Designing a nanobody against a bacterial single-stranded DNA-binding protein

The target was a bacterial single-stranded DNA-binding protein: MNSVSLTGYLVANIESTEKGFVNFLLIAPRSASPGGTPRTDAIPCSCSGSEAAFAKAYLKKGSNIKVTGSIRVYGKEWCVNVNKISIGT

The starting nanobody, numbered sequentially along its chain, was: EVQLVESGGGVVQPGGSLRLSCVASRIPFGLYFMAWYRQTPGNQRDWLATILFLSRTNYADSVKGRFTVSRDNAKNTVYLQMNSLRPEDTALYYCRDKINDYWGQGTLVTVSS

Backbone model:
Amino acid sequence: MNSVSLTGYLVANIESTEKGFVNFLLIAPRSASPGGTPRTDAIPCSCSGSEAAFAKAYLKKGSNIKVTGSIRVYGKEWCVNVNKISIGT
Amino acid sequence: EVQLVESGGGVVQPGGSLRLSCVASRIPFGLYFMAWYRQTPGNQRDWLATILFLSRTNYADSVKGRFTVSRDNAKNTVYLQMNSLRPEDTALYYCRDKINDYWGQGTLVTVSS
């Protein structure tokens, strides 16, 4: 099984490519330890097709979202290949 | 804090080539969304090229086929390979971290006969 579900926020606008991919960086908060500074993970996310169209129409810097998808590895890099985006409030 | 330092600019004849480097330090989220711009006096900065994760790239029509952006994550460096240079490519060249909205100080490229 290769399944990922994450919630987080965007710190920058999404980026589209000429080939129809949408790339964005999802900042996923970690649980803070007592007395420690909260940490985050920067999760590279990519989508195409209808989810790319949704991302272009609705996602911007500051958006809070949930993504589901799978991890894809490309040489020395990786991303979440997103198949569903849900906007939170 | 983020530091971006461009280098590799200089004077070159038309048709020549240069490779610019942008060395980044203390990038909070890595080199995921990096771009090159250029600026001539009295004008706004013009976007040239963007490199995203998975080595995905976009180019402005004016430089497509002549310029190539690349990245070496081990060295925290983004490159701009500029070929077939023209006098109109004379400008101050900047790299930009699009995630944190940081700019370098620029490196000057002069293309003159």

Nothing was measured in a lab, so every structure and outcome here is a computed prediction.

The first design carried T57->W in the nanobody's CDR2, where the threonine had no steady contact with the target. It performed about the same in silico as the starting sequence, which remained the parent, the best design so far. The tryptophan found no partner either, while binder L52 lost target N23 and binder F53 lost target C79. The extra bulk apparently had nothing to rest against.

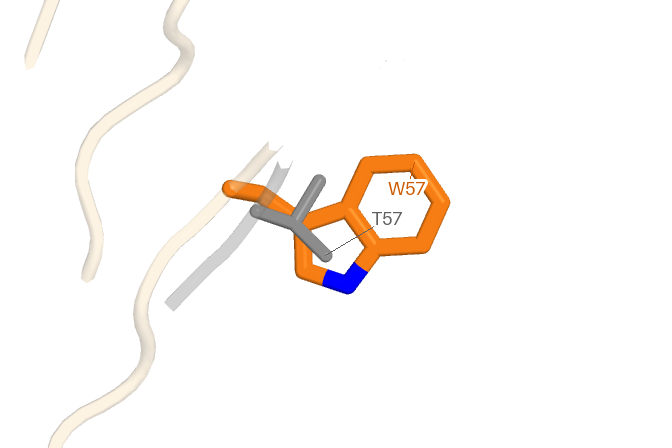
T57->W, with no target residue near enough to draw; close-ups show the old side chain in gray, the new in orange and target residues in blue. These views use one predicted model apiece and draw its polar contacts as dashes; some don't hold up in repeat predictions, and the text doesn't count them.

N100->D put a negative charge in CDR3, replacing an asparagine that also lacked a steady target contact. This design outperformed the parent in silico and took its place. The aspartate stayed off the target, but the interface shifted. Binder F29 left target L25, I27 and A42, binder L31 settled onto target L25 and P44, and binder I99 reached target V11. The benefit was probably indirect, perhaps through the way the loops sat.

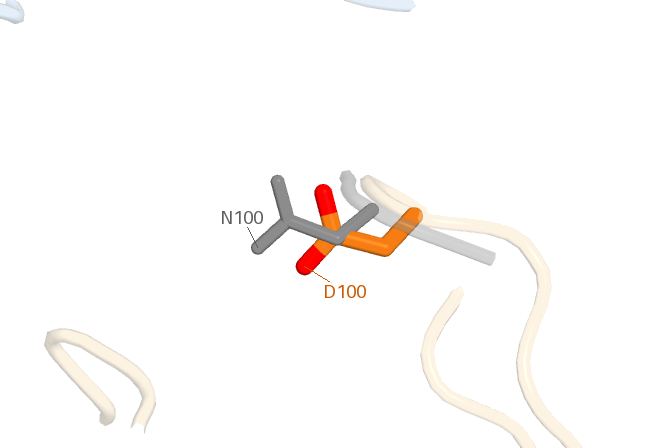
N100->D, with no target residue close enough to appear.

L31->V shortened that CDR1 leucine, which now lay against target L25 and P44. The design underperformed by a wide margin, and no reliable bound arrangement emerged. Valine is shorter and branches right beside the backbone, so it may have been unable to span this hydrophobic patch.

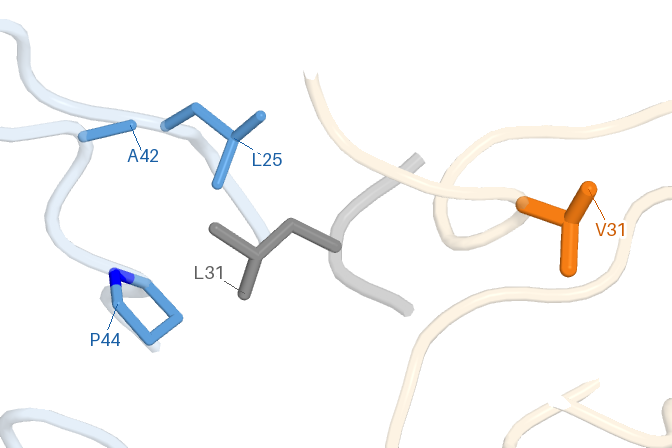
L31->V, overlaid on the parent's pose, with target L25, A42 and P44.

Also in CDR1, F33->H replaced a phenylalanine that touched target E15, N23 and F24. The result underperformed the parent. Histidine kept E15 and N23 but lost F24, and in CDR3, K98 stopped packing against target E15 while I99 left target V11. A smaller, more polar ring seemed to fill this site less well.

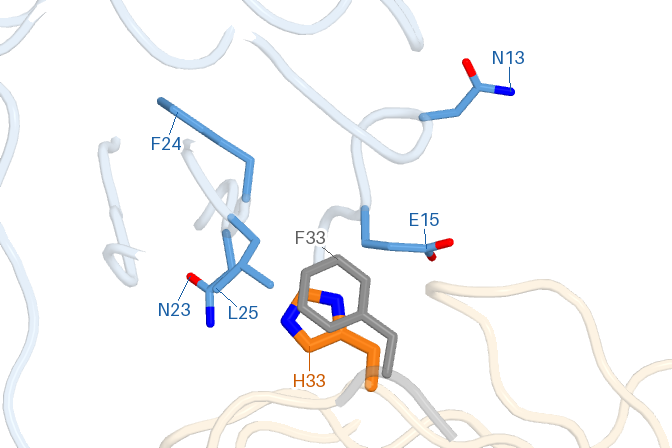
F33->H beside target N13, E15, N23, F24 and L25.

F33->Y added a hydroxyl to the same ring, in its seat against target E15, N23 and F24. In silico, this design underperformed severely. The tyrosine touched target A12 and E15, having lost both N23 and F24. There may have been no room or suitable partner for the hydroxyl in the original position, forcing the ring elsewhere.

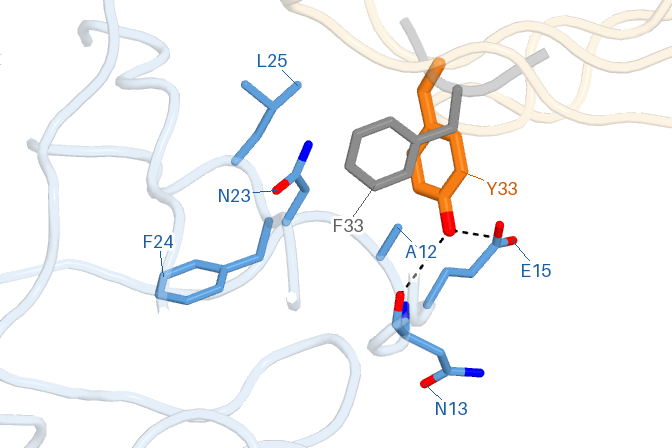
F33->Y with target A12, N13, E15, N23, F24 and L25.

In CDR2, F53->L exchanged a ring for a branched chain where the phenylalanine covered target N23, L25, P44 and C45. The design greatly underperformed, and the complex could not be modelled with confidence. Leucine is hydrophobic too, which suggested that the breadth and flatness of the ring mattered on these target strands.

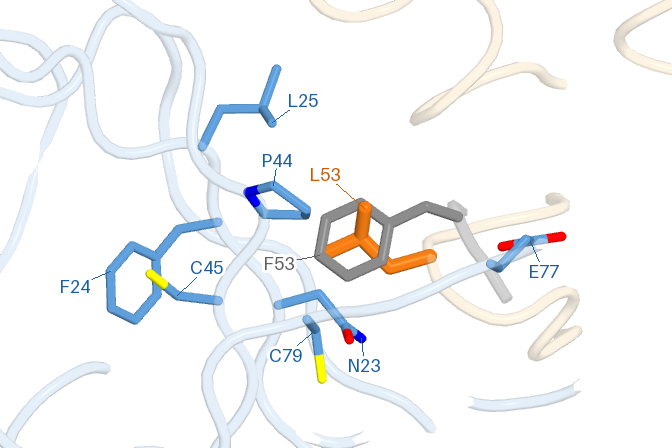
F53->L among target N23, F24, L25, P44, C45, E77 and C79.

L31->I moved the branch point of the leucine that rested on target L25 and P44. This isomer underperformed heavily in silico and gave no trustworthy pose. Since the size was unchanged, shape was the likely cause: isoleucine, like valine, branches next to the backbone, which may have prevented the fit that leucine achieved.

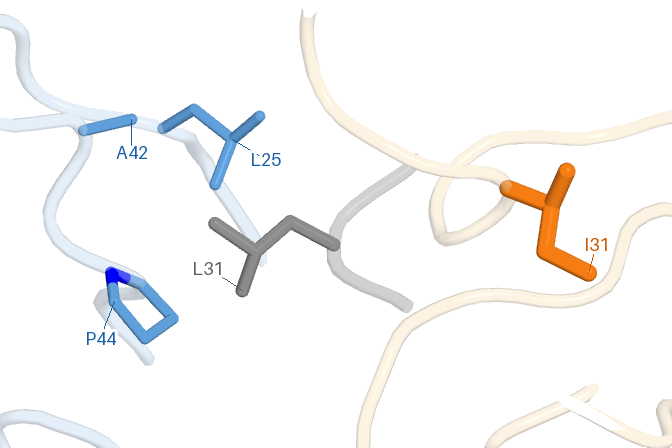
L31->I, superimposed on the parent's pose, near target L25, A42 and P44.

L52->Y placed an aromatic residue in CDR2, where leucine touched target E15 and N23. The design came out level with the parent and was not carried forward. Tyrosine kept both contacts, added target T17 and hydrogen-bonded to E15, and binder F53 gained target F24. However, binder F33 and K98 no longer packed against E15, and binder I99 lost target V11. The gains and losses may simply have cancelled.

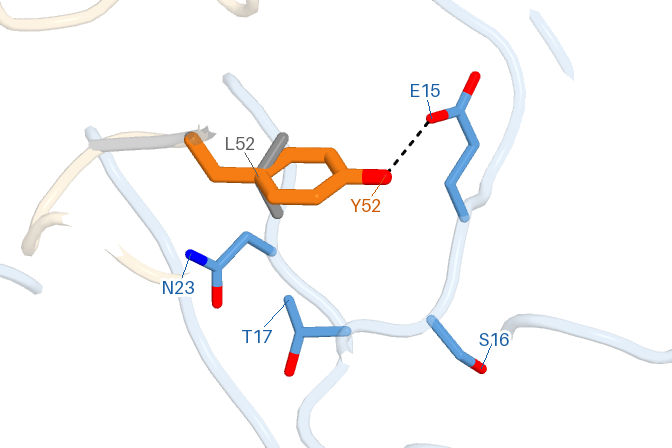
L52->Y next to target E15, S16, T17 and N23.

N58->Y enlarged a CDR2 asparagine that sat against target T17 and E18. It underperformed the parent by a long way, with no dependable placement on the target. In the starting design this asparagine had hydrogen-bonded to the target's backbone, so a plausible reading is that a large ring could not approach the strand as closely as a small amide.

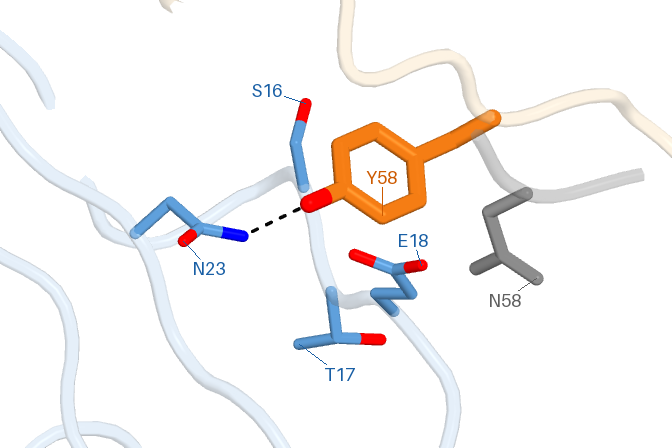
N58->Y alongside target S16, T17, E18 and N23.

L52->E introduced an acid in place of the leucine lying on target E15 and N23. This design underperformed sharply in silico. The glutamate did hydrogen-bond to target S16 and N23, and framework R71 formed a salt bridge with target E77. But binder F33 lost E15, and binder L31 came off target L25 and P44, while binder F29 touched target I27 and binder Y32 touched L25. Repulsion from the acidic E15 probably outweighed the new polar contacts.

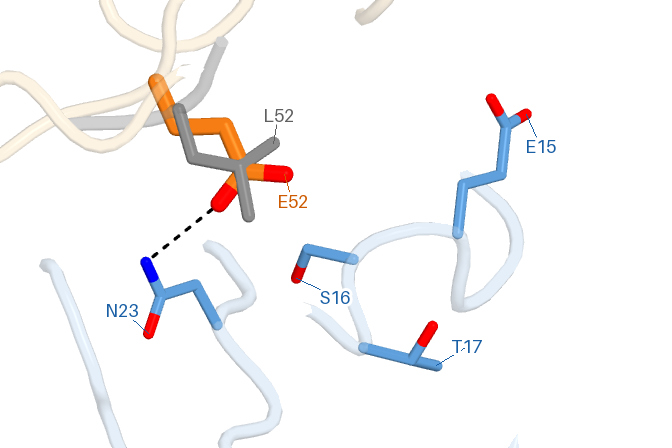
L52->E facing target E15, S16, T17 and N23.

L31->Y set a larger, aromatic side chain where leucine bridged target L25 and P44. The design underperformed the parent. Tyrosine retained only L25; elsewhere, binder L54 lost target C79 and binder N58 gained a hydrogen bond to the backbone of target E18. Tyrosine shares leucine's unbranched first carbon, which may explain why it fared less badly than valine or isoleucine, though its ring apparently fitted only part of the patch.

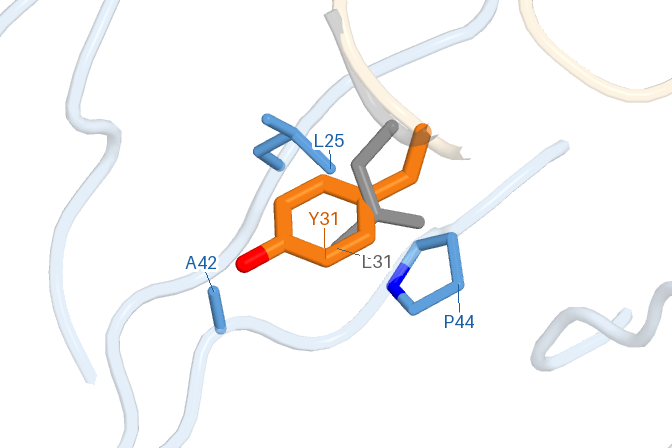
L31->Y with target L25, A42 and P44.

R56->N removed a positive charge from CDR2, where arginine lay against target T17 and F21 and hydrogen-bonded to target N23 and S46. In silico the design was on a par with the parent, which was retained. Asparagine kept the T17 contact and the bond to N23, giving up F21 and S46. Neither the charge nor arginine's full reach seemed essential, provided a polar group still met N23.

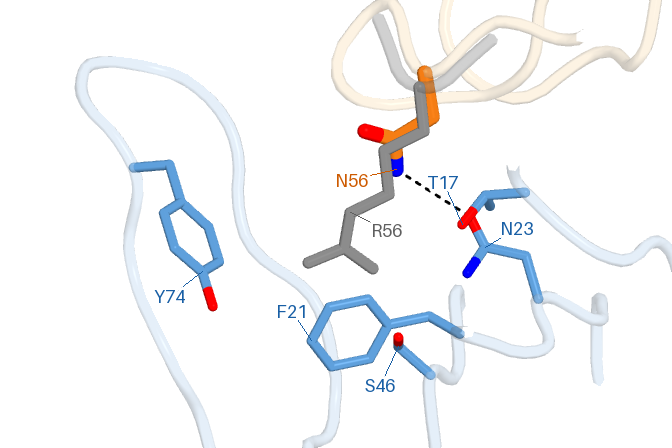
R56->N near target T17, F21, N23, S46 and Y74.

F53->R swapped the ring on target N23, L25, P44 and C45 for a long, charged side chain. The design underperformed drastically, and no credible complex was predicted. Burying a charge against this largely nonpolar surface would be costly, and arginine probably could not reproduce the ring's packing.

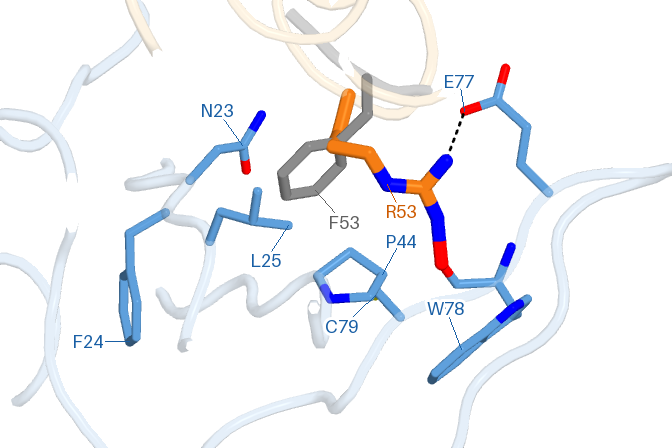
F53->R amid target N23, F24, L25, P44, E77, W78 and C79.

F53->M put a flexible, nonpolar chain on that same patch of target N23, L25, P44 and C45. This design underperformed in silico, though less than the leucine and arginine versions. Methionine held all but L25. Binder L31 also left target L25 and P44, as binder F29 moved onto L25 and I27 and binder Y32 onto L25. Flexibility may have let methionine imitate part of the ring, without supporting the parent's CDR1 arrangement.

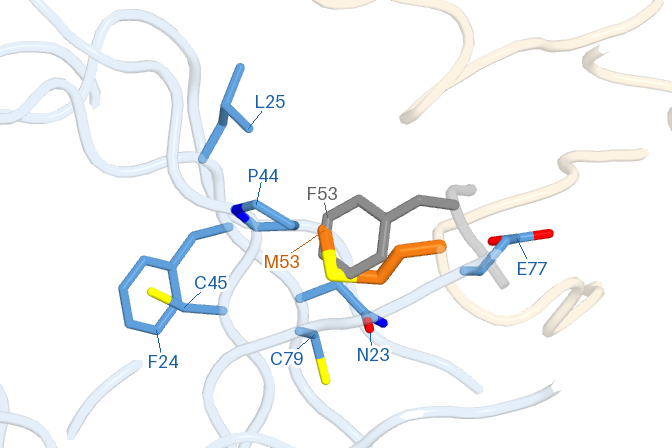
F53->M with target N23, F24, L25, P44, C45, E77 and C79.

R56->K kept the charge but slimmed the side chain that touched target T17 and F21 and bonded to target N23 and S46. It outperformed the parent in silico and became the new parent, now carrying R56->K/N100->D. Lysine preserved both hydrogen bonds without the packing on T17 and F21, and binder F33 lost target N23. Its compact tip may have suited the two polar partners better than arginine's broad one, while reaching S46 as asparagine had not. The contacts alone did not explain the gain.

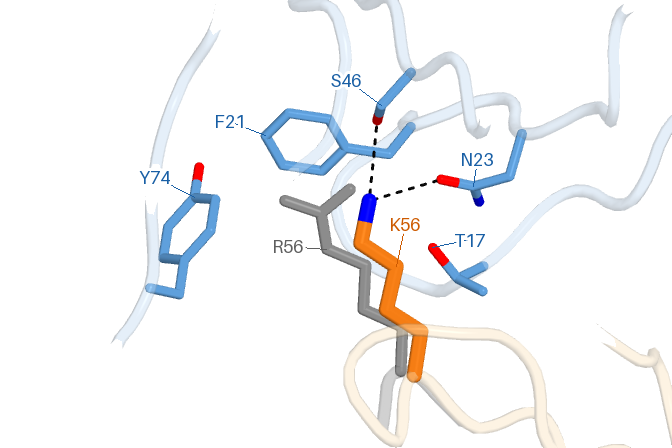
R56->K beside target T17, F21, N23, S46 and Y74.

F53->L was then made in this new parent, whose phenylalanine contacted target N23, L25, P44, C45 and C79. Once more the design underperformed by a large margin and lacked a convincing pose. The same result in two backgrounds strengthened the inference that this site called for a broad ring.

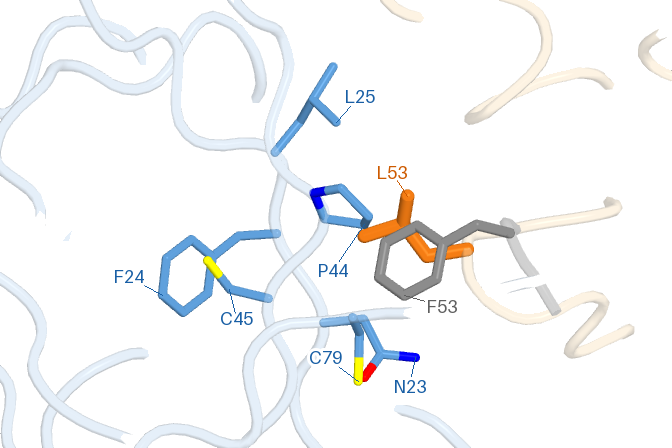
F53->L in the K56 background, with target N23, F24, L25, P44, C45 and C79.

L52->I changed the branching of a leucine that by now touched target E15, T17 and N23. This design outperformed the parent in silico, and the mutation was carried forward. Isoleucine touched the same residues, so the contacts offered no explanation. Branching near the backbone may have steadied this part of CDR2 or given a closer fit, without bringing a negative charge near E15.

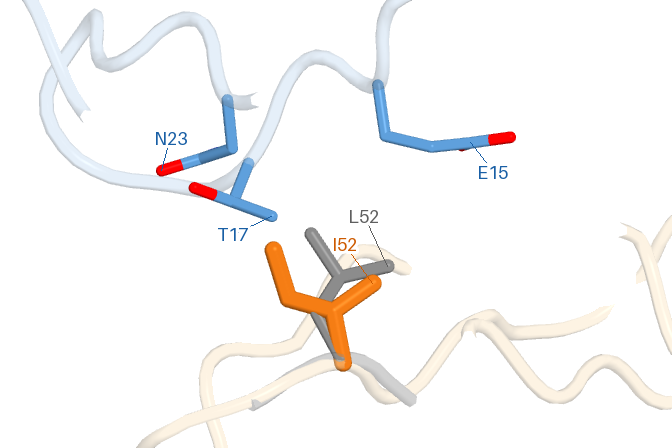
L52->I against target E15, T17 and N23.

F33->L removed the CDR1 ring, which in this parent lay on target E15, F24 and L25. The design underperformed badly. Leucine kept only E15, and binder L31 lost target L25, A42 and P44, with binder F29 taking over A42 and binder Y32 taking L25. Every replacement at position 33 had lost target F24, suggesting that phenylalanine's particular size and nonpolar face were needed to reach it.

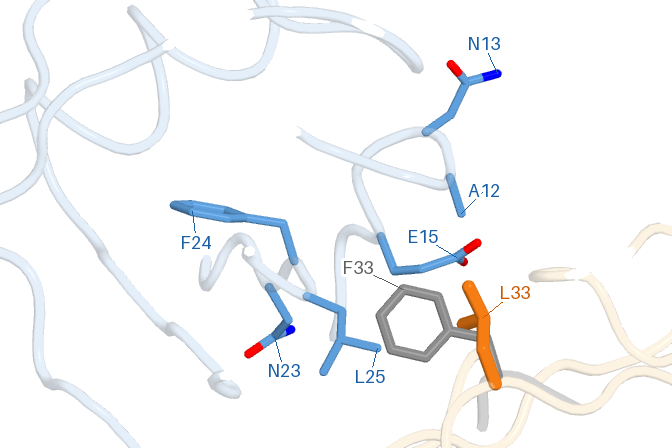
F33->L with target A12, N13, E15, N23, F24 and L25.

Y32->L altered the neighboring CDR1 tyrosine, which had no steady target contact in the parent. In silico, the design fell far short, underperforming the parent. The new leucine touched target L25, but binder L31 lost L25, A42 and P44, and binder F29 moved onto target I27 and A42. The tyrosine may have been shaping the loop so that L31 faced the target, a role that a new hydrophobic contact could not replace.

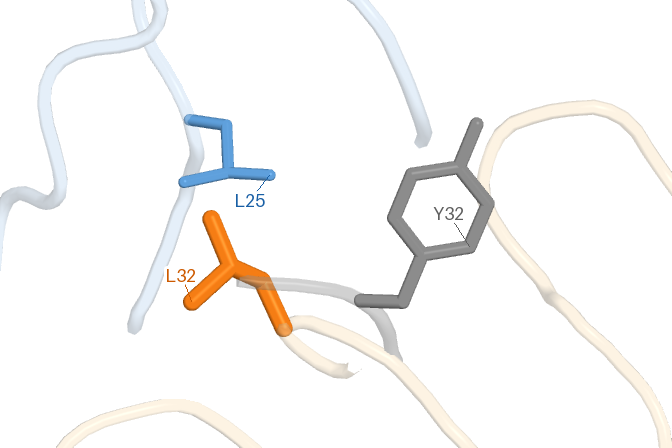
Y32->L near target L25.

The best design overall was L52->I/R56->K/N100->D, which far outperformed the starting nanobody in silico and had a confidently predicted interface. Its sequence was: EVQLVESGGGVVQPGGSLRLSCVASRIPFGLYFMAWYRQTPGNQRDWLATIIFLSKTNYADSVKGRFTVSRDNAKNTVYLQMNSLRPEDTALYYCRDKIDDYWGQGTLVTVSS

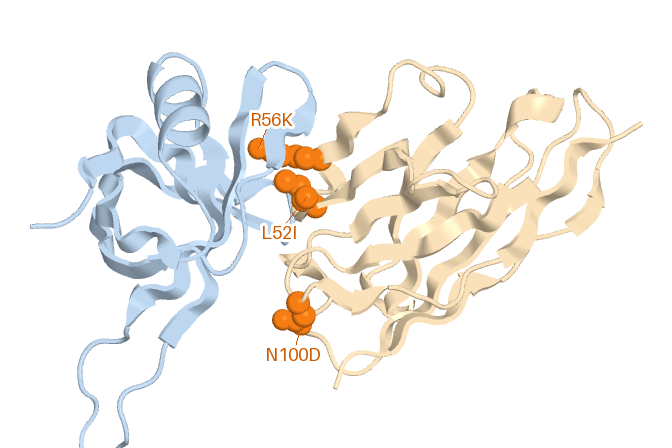
The final complex, with the target in pale blue, the nanobody in pale orange and the mutated side chains as orange spheres.

So what did this target want from a binder? The predictions favored a closely fitted hydrophobic core on its strands: binder L31 on target L25, A42 and P44, binder F33 on target E15, F24 and L25, and binder F53 on target N23, L25 and P44. Leucine at 31 and phenylalanine at 33 and 53 beat every alternative tried, and Y32 was worth keeping, probably as loop support.

Around that core, the predictions favored isoleucine at binder position 52, against target E15, T17 and N23, lysine at 56 to hydrogen-bond with target N23 and S46, and the small, polar N58 at the backbone of target S16. Aspartate at 100 helped without a steady contact of its own. Binder L54 on target Y74, E77, W78 and C79, binder K98 in a salt bridge with target E15, and binder I99 on target V11 also contributed contacts, though none was varied.

The predictions argued against branching next to the backbone at 31, any departure from phenylalanine at 33 or 53, an acid at 52 and a bulky ring at 58. They also warned against displacing binder L31 in favor of F29, a shift seen in several underperforming designs. Here, small changes that preserved the core did better than adding bulk or new hydrogen bonds.